# Designing a nanobody against NADH-quinone oxidoreductase subunit C

The target is NADH-quinone oxidoreductase subunit C from a Lachnospiraceae bacterium, possibly just one domain of it.

Target sequence: MRENYELTVIDCSELAGCALNMRRENARLVQICAVSIPDGYELSYSFAKEYEFINYRIVINENDKVVSIGDIYPGAVFYENEMKELFGVNIESMYLDYNNKLYKIETETPFKK

Starting nanobody: QVQLQESGGGLVQAGGSLRLSCAASGNPSYIILMGWYRQAPGKERELVASIIKKGNTRYADSVKGRFTISRDNAKNTVYLQMNSLKPEDTAVYYCAAARRVPLGSWGRYESFYEYWGQGTQVTVSS

Folding the sequences together gives this model.
């Protein structure tokens, strides 16, 4: 499978902001795909807006932390749980830094985990 | 370029067992998804089992409880232990591998696999 159409490689710190913009534009999260690379993984987040696919890719290594987007896109929690289970990806709570346009979001209790 | 070599196929009586092996070579360290597919004459190729590098597995319903997929990462080899074989298990069995995992649906669709072996015949007689 291949992500196509619009693809933007971003720093992992930008992921929350991109997800917020996608939500504002009424885009849906349709897929997350992991690809093995030397020293880590490429994680591609695919969104559908009208008739277009918009893709954001982050490149991580074993030490990188990935901010959860589950409070923006609840369906992402299933993908994020698989990222943790299958690859050991460190998923952490999203929060907003006022000066950087990120925000702190209270995570839902993980009891269903 | 990754290359996959199957072995272990053959003729066996119903109720018997076989163990298939698939060795990956040609820079296999990036392979995270491996699986077995099978194709009987006149049928579409279908998933049998898949496994990721970390050990998680998925099975087709028709083989659950009878077949076990396993992986030796040090040898870059995947195995399919087939027990309680039935005539309907007769098929060519193909090893497949990929560097990618579409989350949620990993291991389910053959279009996700990038590398394929030549296949090994398994024939189960009544």
């Amino acid at each position: 499978m291949r992500e196509n159409y619009e693809l933007t490689v971003i720093d992992c710190s930008e992921l929350a902001g991109c997800a917020l913009n996608m939500r504002r534009e009424n885009a849906r999260l349709v897929q997350i795909c992991a690809v093995s690379i030397p020293d880590g993984y490429e994680l591609s987040y695919s969104f559908a807006k009208e008739y277009e696919f918009i893709n954001y890719r982050i490149v991580i290594n074993e030490n990188d932390k990935v901010v959860s987007i589950g409070d923006i896109y609840p369906g992402a929690v299933f993908y994020e749980n698989e990222m943790k289970e299958l690859f050991g990806v460190n998923i952490e709570s999203m929060y907003l830094d006022y000066n950087n346009k990120l925000y702190k979001i209270e995570t839902e209790t993980p009891f269903k985990k | 370029q990754v290359q996959l070599q199957e072995s272990g196929g053959g003729l066996v009586q119903a109720g018997g067992s076989l163990r298939l092996s698939c060795a990956a070579s040609g820079n296999p360290s990036y392979i995270i998804l491996m699986g077995w597919y099978r194709q009987a004459p006149g049928k579409e190729r279908e998933l049998v089992a898949s496994i990721i590098k970390k050990g998680n597995t998925r099975y087709a319903d028709s083989v659950k409880g009878r077949f076990t997929i396993s992986r030796d990462n040090a040898k870059n080899t995947v195995y399919l232990q087939m027990n309680s074989l039935k005539p309907e298990d007769t098929a060519v069995y193909y090893c497949a591998a990929a560097r990618r995992v579409p989350l949620g649906s990993w291991g389910r669709y053959e279009s996700f696999y990038e590398y394929w072996g030549q296949g090994t015949q398994v024939t189960v007689s009544s």

The starting design is a 126-residue VHH with no dependable pose on the target. All structures and outcomes here come from computation, not measurement. Numbering is sequential along each chain rather than following an antibody scheme. Every substitution is in the binder and is made on the running best, initially the starting design.

## The binder's three loops

Problem. Is R100->F + G104->E + F112->L predicted to improve binding? None of these CDR3 residues has a defined contact.

Solution. No, predicted binding gets worse. The design has no settled pose, so contacts cannot explain why.

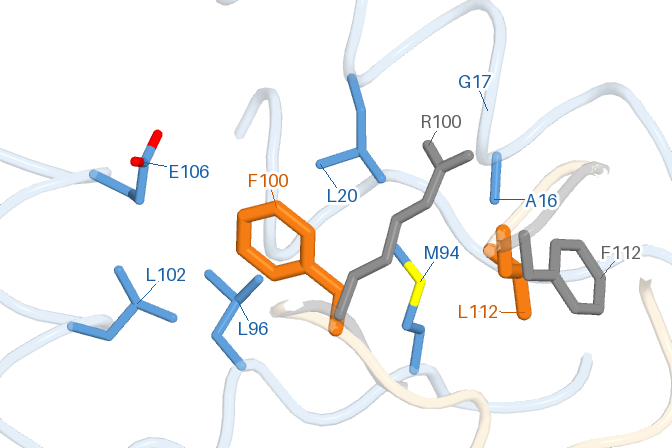
R100->F + F112->L near target L20, M94 and L96, with the old binder laid onto the new pose, old side chains gray, new ones orange and target residues blue. Dashes in these pictures mark polar contacts in a single prediction; the text goes by what most predictions agree on, which may be fewer bonds.

Problem. Does Y30->K + I52->L, at unplaced positions in CDR1 and CDR2, make the modelled association less stable?

Solution. Yes, it becomes less stable in the model, and the binder remains unplaced.

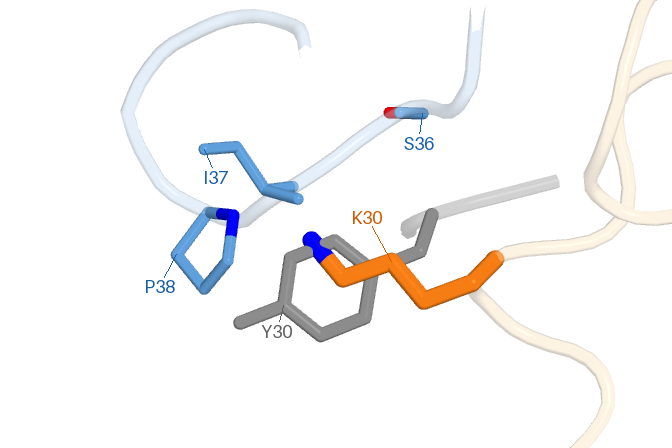
Y30->K with target S36, I37 and P38.

Problem. Would R58->Y + F112->D, in CDR2 and CDR3, make a stronger or weaker candidate? Neither old residue has a known partner.

Solution. Weaker, by prediction. Removing a positive charge and adding a negative one yields no reliable pose.

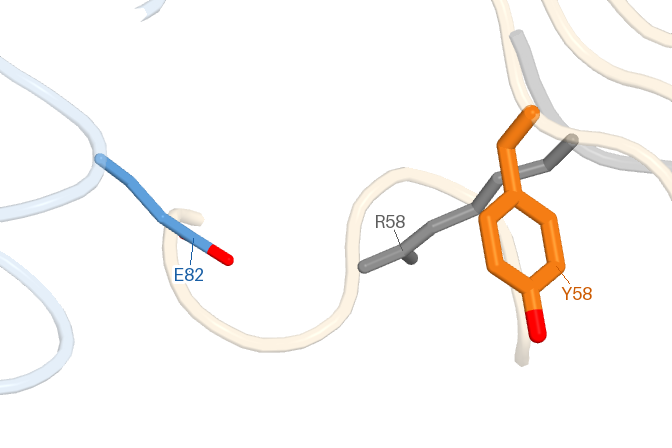
R58->Y with target E82.

Problem. Does I32->Y + L103->V, replacing unplaced aliphatic residues in CDR1 and CDR3, improve predicted binding?

Solution. No, it is predicted to worsen, again with no trustworthy contacts to interpret.

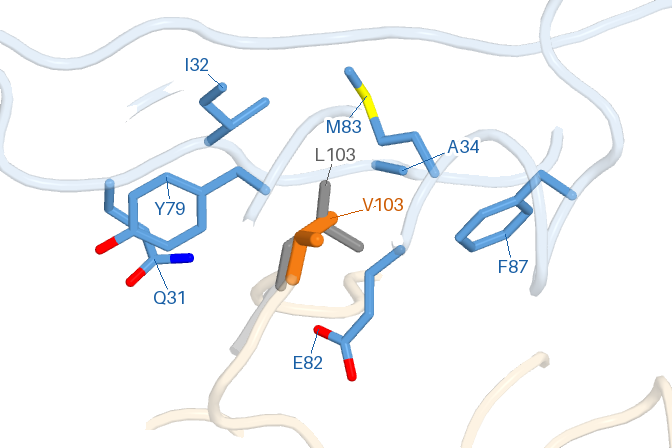
L103->V with target I32, Y79, M83 and F87.

Problem. Is Y30->S + G104->H expected to destabilize the association? Neither old residue has an established contact.

Solution. Yes, computed stability falls and the pose stays uncertain. The starting design remains the running best.

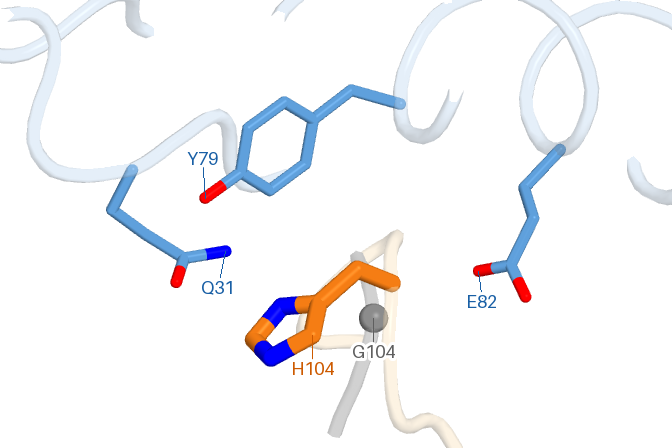
G104->H with target Q31, Y79 and E82.

## CDR1, CDR2 and the start of CDR3

Problem. Would Y30->N + K54->R, at unplaced CDR1 and CDR2 positions, give a stronger or weaker candidate?

Solution. Stronger, the model suggests, and this becomes the running best. A credible pose appears: N30 lies against target S36 and I37 on a strand, and R54 against target L86 and F87 at a helix end. Arginine's broad, hydrogen-bonding tip may suit that helix end, though either substitution could be responsible.

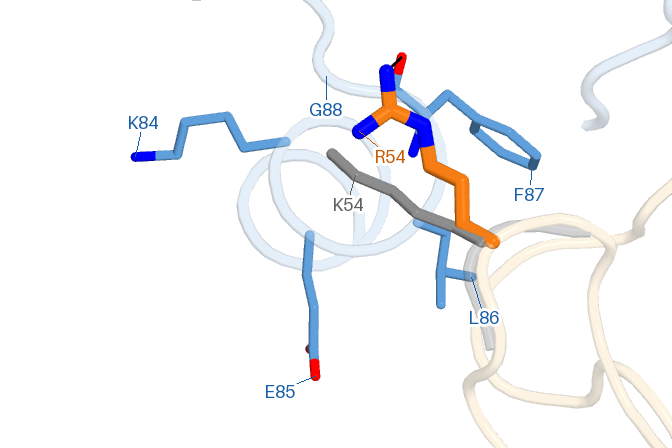
K54->R with target E85, L86, F87 and G88.

Problem. Does N30->H + R54->F improve predicted binding? N30 meets target S36 and I37, while R54 meets target L86 and F87.

Solution. No, predicted binding worsens and the pose dissolves. Phenylalanine might seem suited to those hydrophobic neighbours, but it lacks arginine's flexibility and hydrogen bonds. Histidine may share the blame.

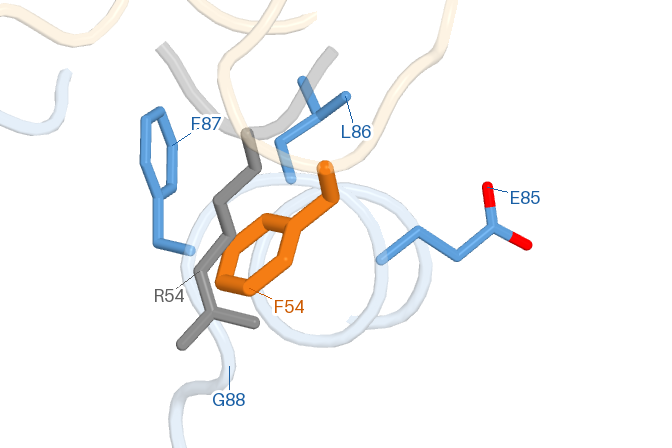
R54->F with target L86, F87 and G88.

Problem. Does R99->E + R100->Q in CDR3 make the modelled association less stable? R99 shares a backbone hydrogen bond with target S36, and R100 brushes target C33, A34 and V35.

Solution. Yes, far less stable in the model, with no reliable pose. Losing two positive charges and adding a negative one may be costly against this acidic target.

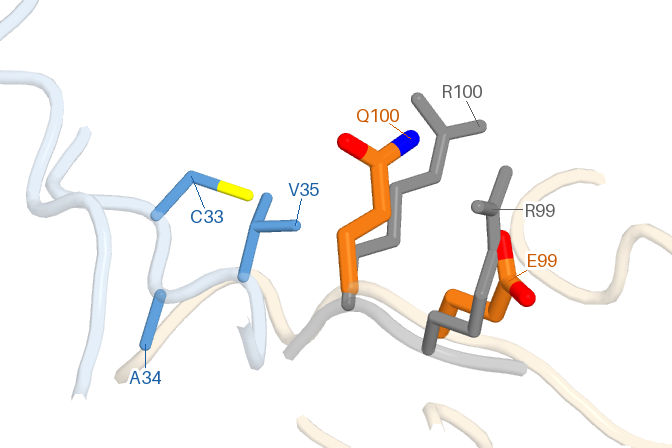
R99->E + R100->Q with target C33, A34 and V35.

Problem. Would N30->W + I32->M in CDR1 make a stronger or weaker candidate? N30 rests on target S36 and I37, and binder I32 on target S36 and F87.

Solution. Much weaker, by prediction, and the binder loses its placement. A bulky indole and a longer, more flexible chain may fit the strand poorly.

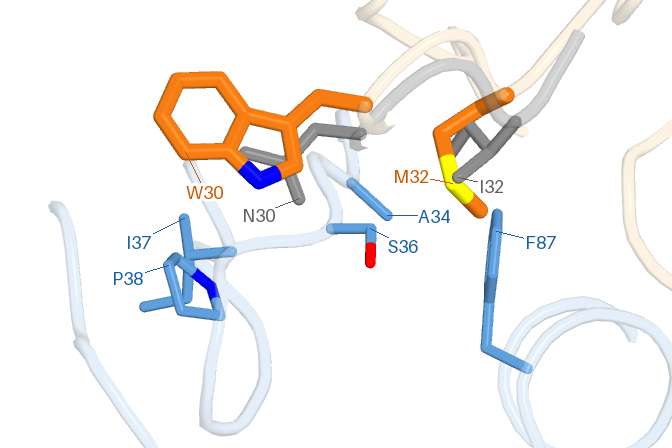
N30->W + I32->M with target S36, I37, P38 and F87.

## CDR3 along the target's strand

Problem. Is R99->Y + P102->I predicted to improve binding? R99 has its backbone bond to target S36, while P102 only skims target Q31, I32 and C33.

Solution. Yes, predicted binding improves, and both substitutions carry forward. I102 packs against target Q31 and C33. Y99 merely grazes target A34 to S36, and L103 loses a backbone bond to target Q31. Isoleucine favors extended backbones and may suit the strand better than proline, though its effect is not isolated.

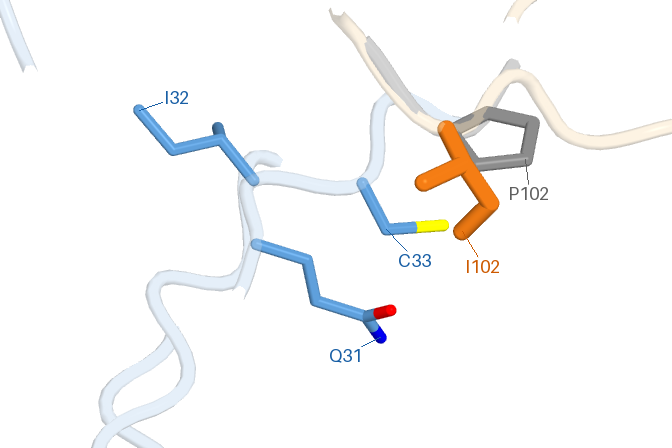
P102->I with target Q31, I32 and C33.

Problem. Does N30->Y + Y99->R + R100->E destabilize the computed association? N30 now brushes target S36 to P38, Y99 grazes target A34 to S36, and R100 packs against target C33.

Solution. Yes, computed stability drops. Y30 packs on target I37 and P38, E100 on target C33 and V35, and binder I32 and I52 gain contacts, while I102 leaves target C33. The added packing does not explain the decline; charge reversal at 100 might.

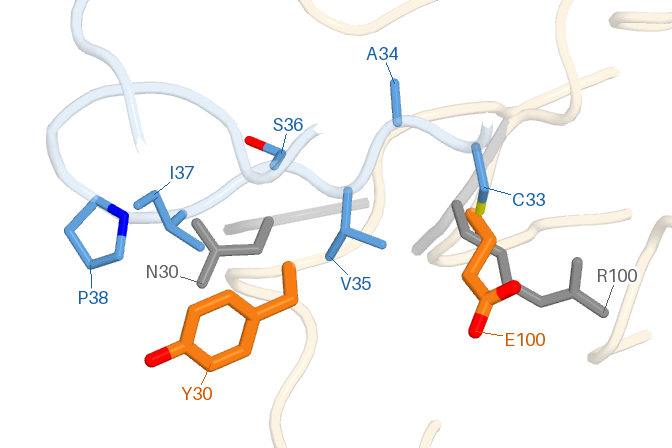
N30->Y + R100->E with target C33, V35, I37 and P38.

Problem. Would Y99->W + I102->E + G104->A be a stronger or weaker candidate? Y99 skims the strand, I102 contacts target Q31 and C33, and G104's backbone hydrogen-bonds to target E82.

Solution. Far weaker in the prediction, and the pose shifts. W99 reaches target P38, E102 keeps only target C33, and A104 has no lasting contact. V101's backbone bond moves from target A34 to S36, and L103 takes over target A34. The loop appears to slip along the strand, perhaps because it loses its hold on target E82.

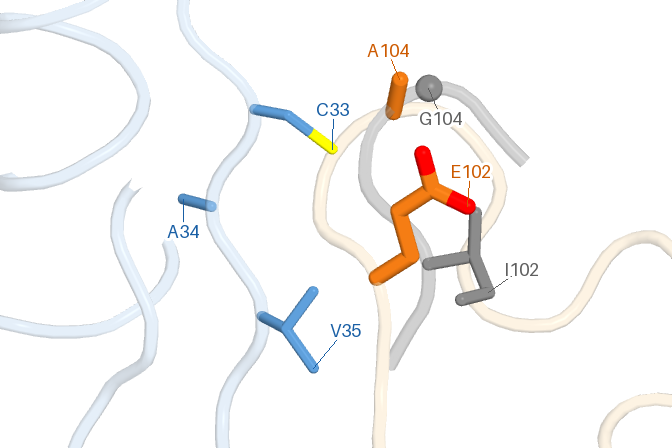
I102->E + G104->A with target C33, A34 and V35, the old binder laid onto the new pose.

Problem. Does R58->I + I102->L + G104->K improve predicted binding? R58 has no persistent contact, I102 meets target Q31 and C33, and G104 bonds to target E82.

Solution. No, predicted binding is far worse, with no settled pose. Lysine could in principle pair with target E82, but position 104 may need glycine's small size or backbone freedom.

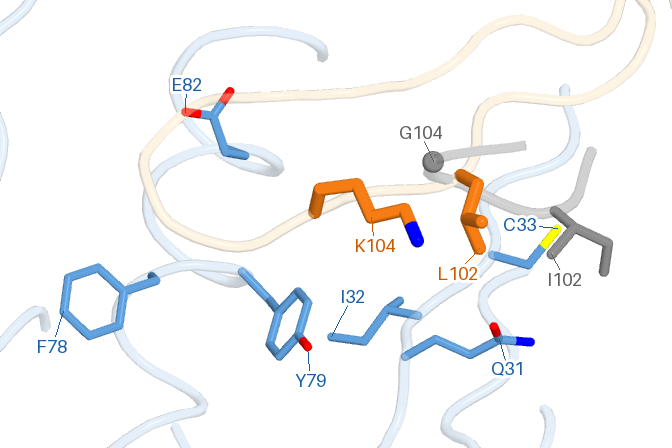
I102->L + G104->K with target Q31, C33, Y79 and E82.

## Between the target's strand and helix

Problem. Does I32->L + F112->Q make the modelled association less stable? Binder I32 touches target S36 and F87, while F112 has no regular partner.

Solution. No, it becomes more stable in the model, giving a new running best. L32 keeps both contacts and adds target A34 and V35, although I102 loses target C33. Leucine's branching may fit better between strand and helix. Q112 stays off the target but could contribute indirectly.

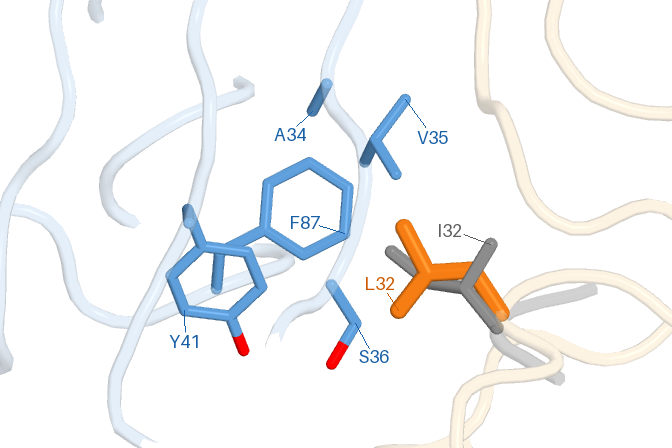
I32->L with target A34, V35, S36 and F87.

Problem. Would L103->N + G104->L give a stronger or weaker candidate? L103 shares a backbone bond with target I32 and packs against target I32, Y79, M83 and F87. G104 bonds to target E82.

Solution. Much weaker, by prediction, and no dependable pose survives. Asparagine is probably too polar for this hydrophobic pocket, and leucine may crowd the glycine's position.

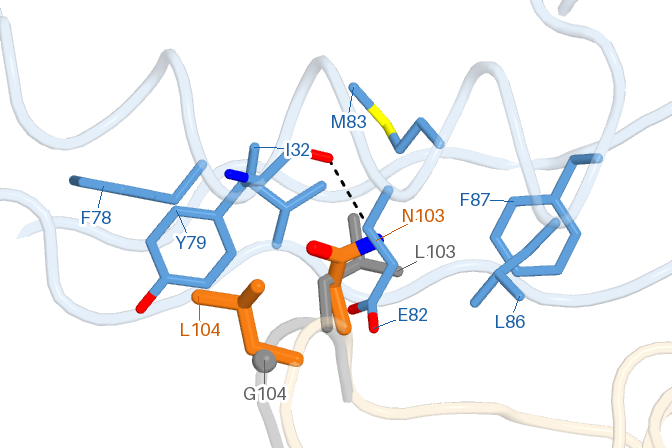
L103->N + G104->L with target I32, Y79, E82, M83 and F87.

## CDR2 and CDR3 together

Problem. Is K53->R + R108->L + E110->P predicted to improve binding? K53 in CDR2 just reaches target S36, and the two CDR3 residues make no sustained contact.

Solution. Yes, predicted binding improves, and all three are kept. R53 hydrogen-bonds to target S36, while L32 trades target A34 for Y41. Arginine's reach plausibly helps, though L108 and P110, still off the target, might also shape the loop.

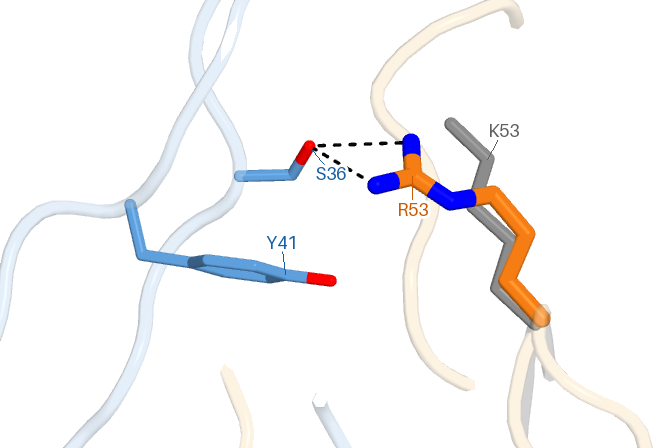
K53->R with target S36 and Y41.

Problem. Does R58->N + L103->F destabilize the computed association? R58 now forms a salt bridge with target E82, and L103 occupies the pocket of target I32, Y79, M83 and F87.

Solution. Yes, computed stability falls. F103 keeps leucine's contacts and adds target C33, A34, E82 and L86. However, the salt bridge disappears, as do W106's hydrogen bond to target E82 and some packing by L32 and R100. The larger ring apparently cannot make up for these losses and may cause some of them.

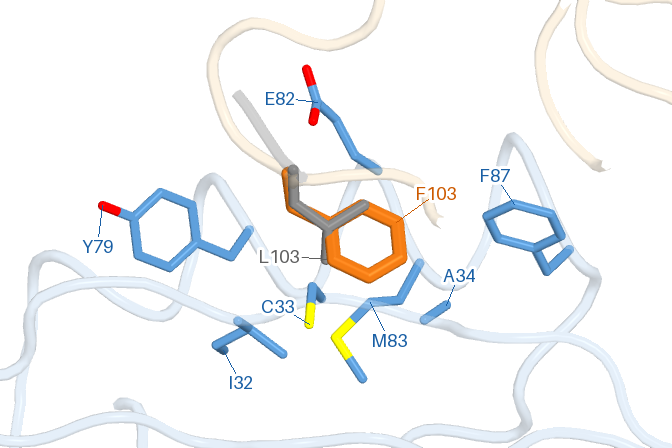
L103->F with target I32, Y79, E82, M83 and F87.

Problem. Would R53->A + W106->L be a stronger or weaker candidate? R53 hydrogen-bonds to target S36, while W106 bonds to target E82 and rests on target L86.

Solution. Far weaker, according to the model. L106 retains target L86, but both hydrogen bonds vanish, along with R58's salt bridge and L32's contact with target Y41. Neither new side chain can donate a hydrogen bond, which probably accounts for much of the loss.

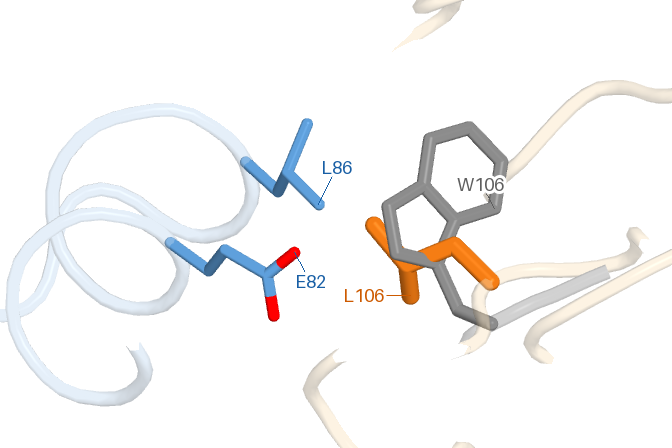
W106->L with target E82 and L86.

## The whole interface

The overall best carries Y30->N + I32->L + K53->R + K54->R + R99->Y + P102->I + R108->L + E110->P + F112->Q. It is predicted to bind far better than the start, with a confidently modelled interface.

Final nanobody: QVQLQESGGGLVQAGGSLRLSCAASGNPSNILLMGWYRQAPGKERELVASIIRRGNTRYADSVKGRFTISRDNAKNTVYLQMNSLKPEDTAVYYCAAAYRVILGSWGLYPSQYEYWGQGTQVTVSS

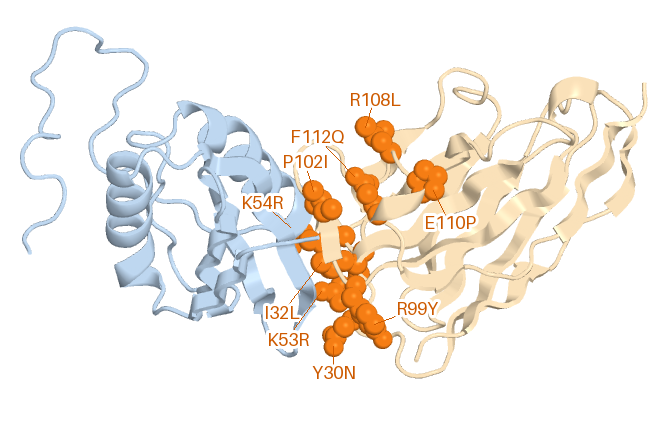
The final complex, with the target pale blue, the binder pale orange and side chains that differ from the start as orange spheres.

The predictions favor a CDR3 that runs along the target's strand, with backbone bonds from V101 to target A34 and from L103 to target I32. Leucine at 103 fills the hydrophobic pocket between strand and helix, I102 and R100 cover target Q31 and C33, and L32 spans target V35, S36, Y41 and F87.

Around this core they favor hydrogen-bond donors. Target E82 is held by R58, W106 and the backbone of G104. R53 bonds to target S36, with the small, polar N30 alongside. R54 bonds to the backbone of target L86 and lies against target F87, while I52 and N56 pack on target L86.

Substitutions were always tested in groups, so individual preferences remain inferences. Still, the predictions argue against any side chain at 104, replacing leucine at 103, rings at 30 or 54, acidic residues at 99, 100 or 102, and giving up the bonds to target E82 and S36, even where packing increases.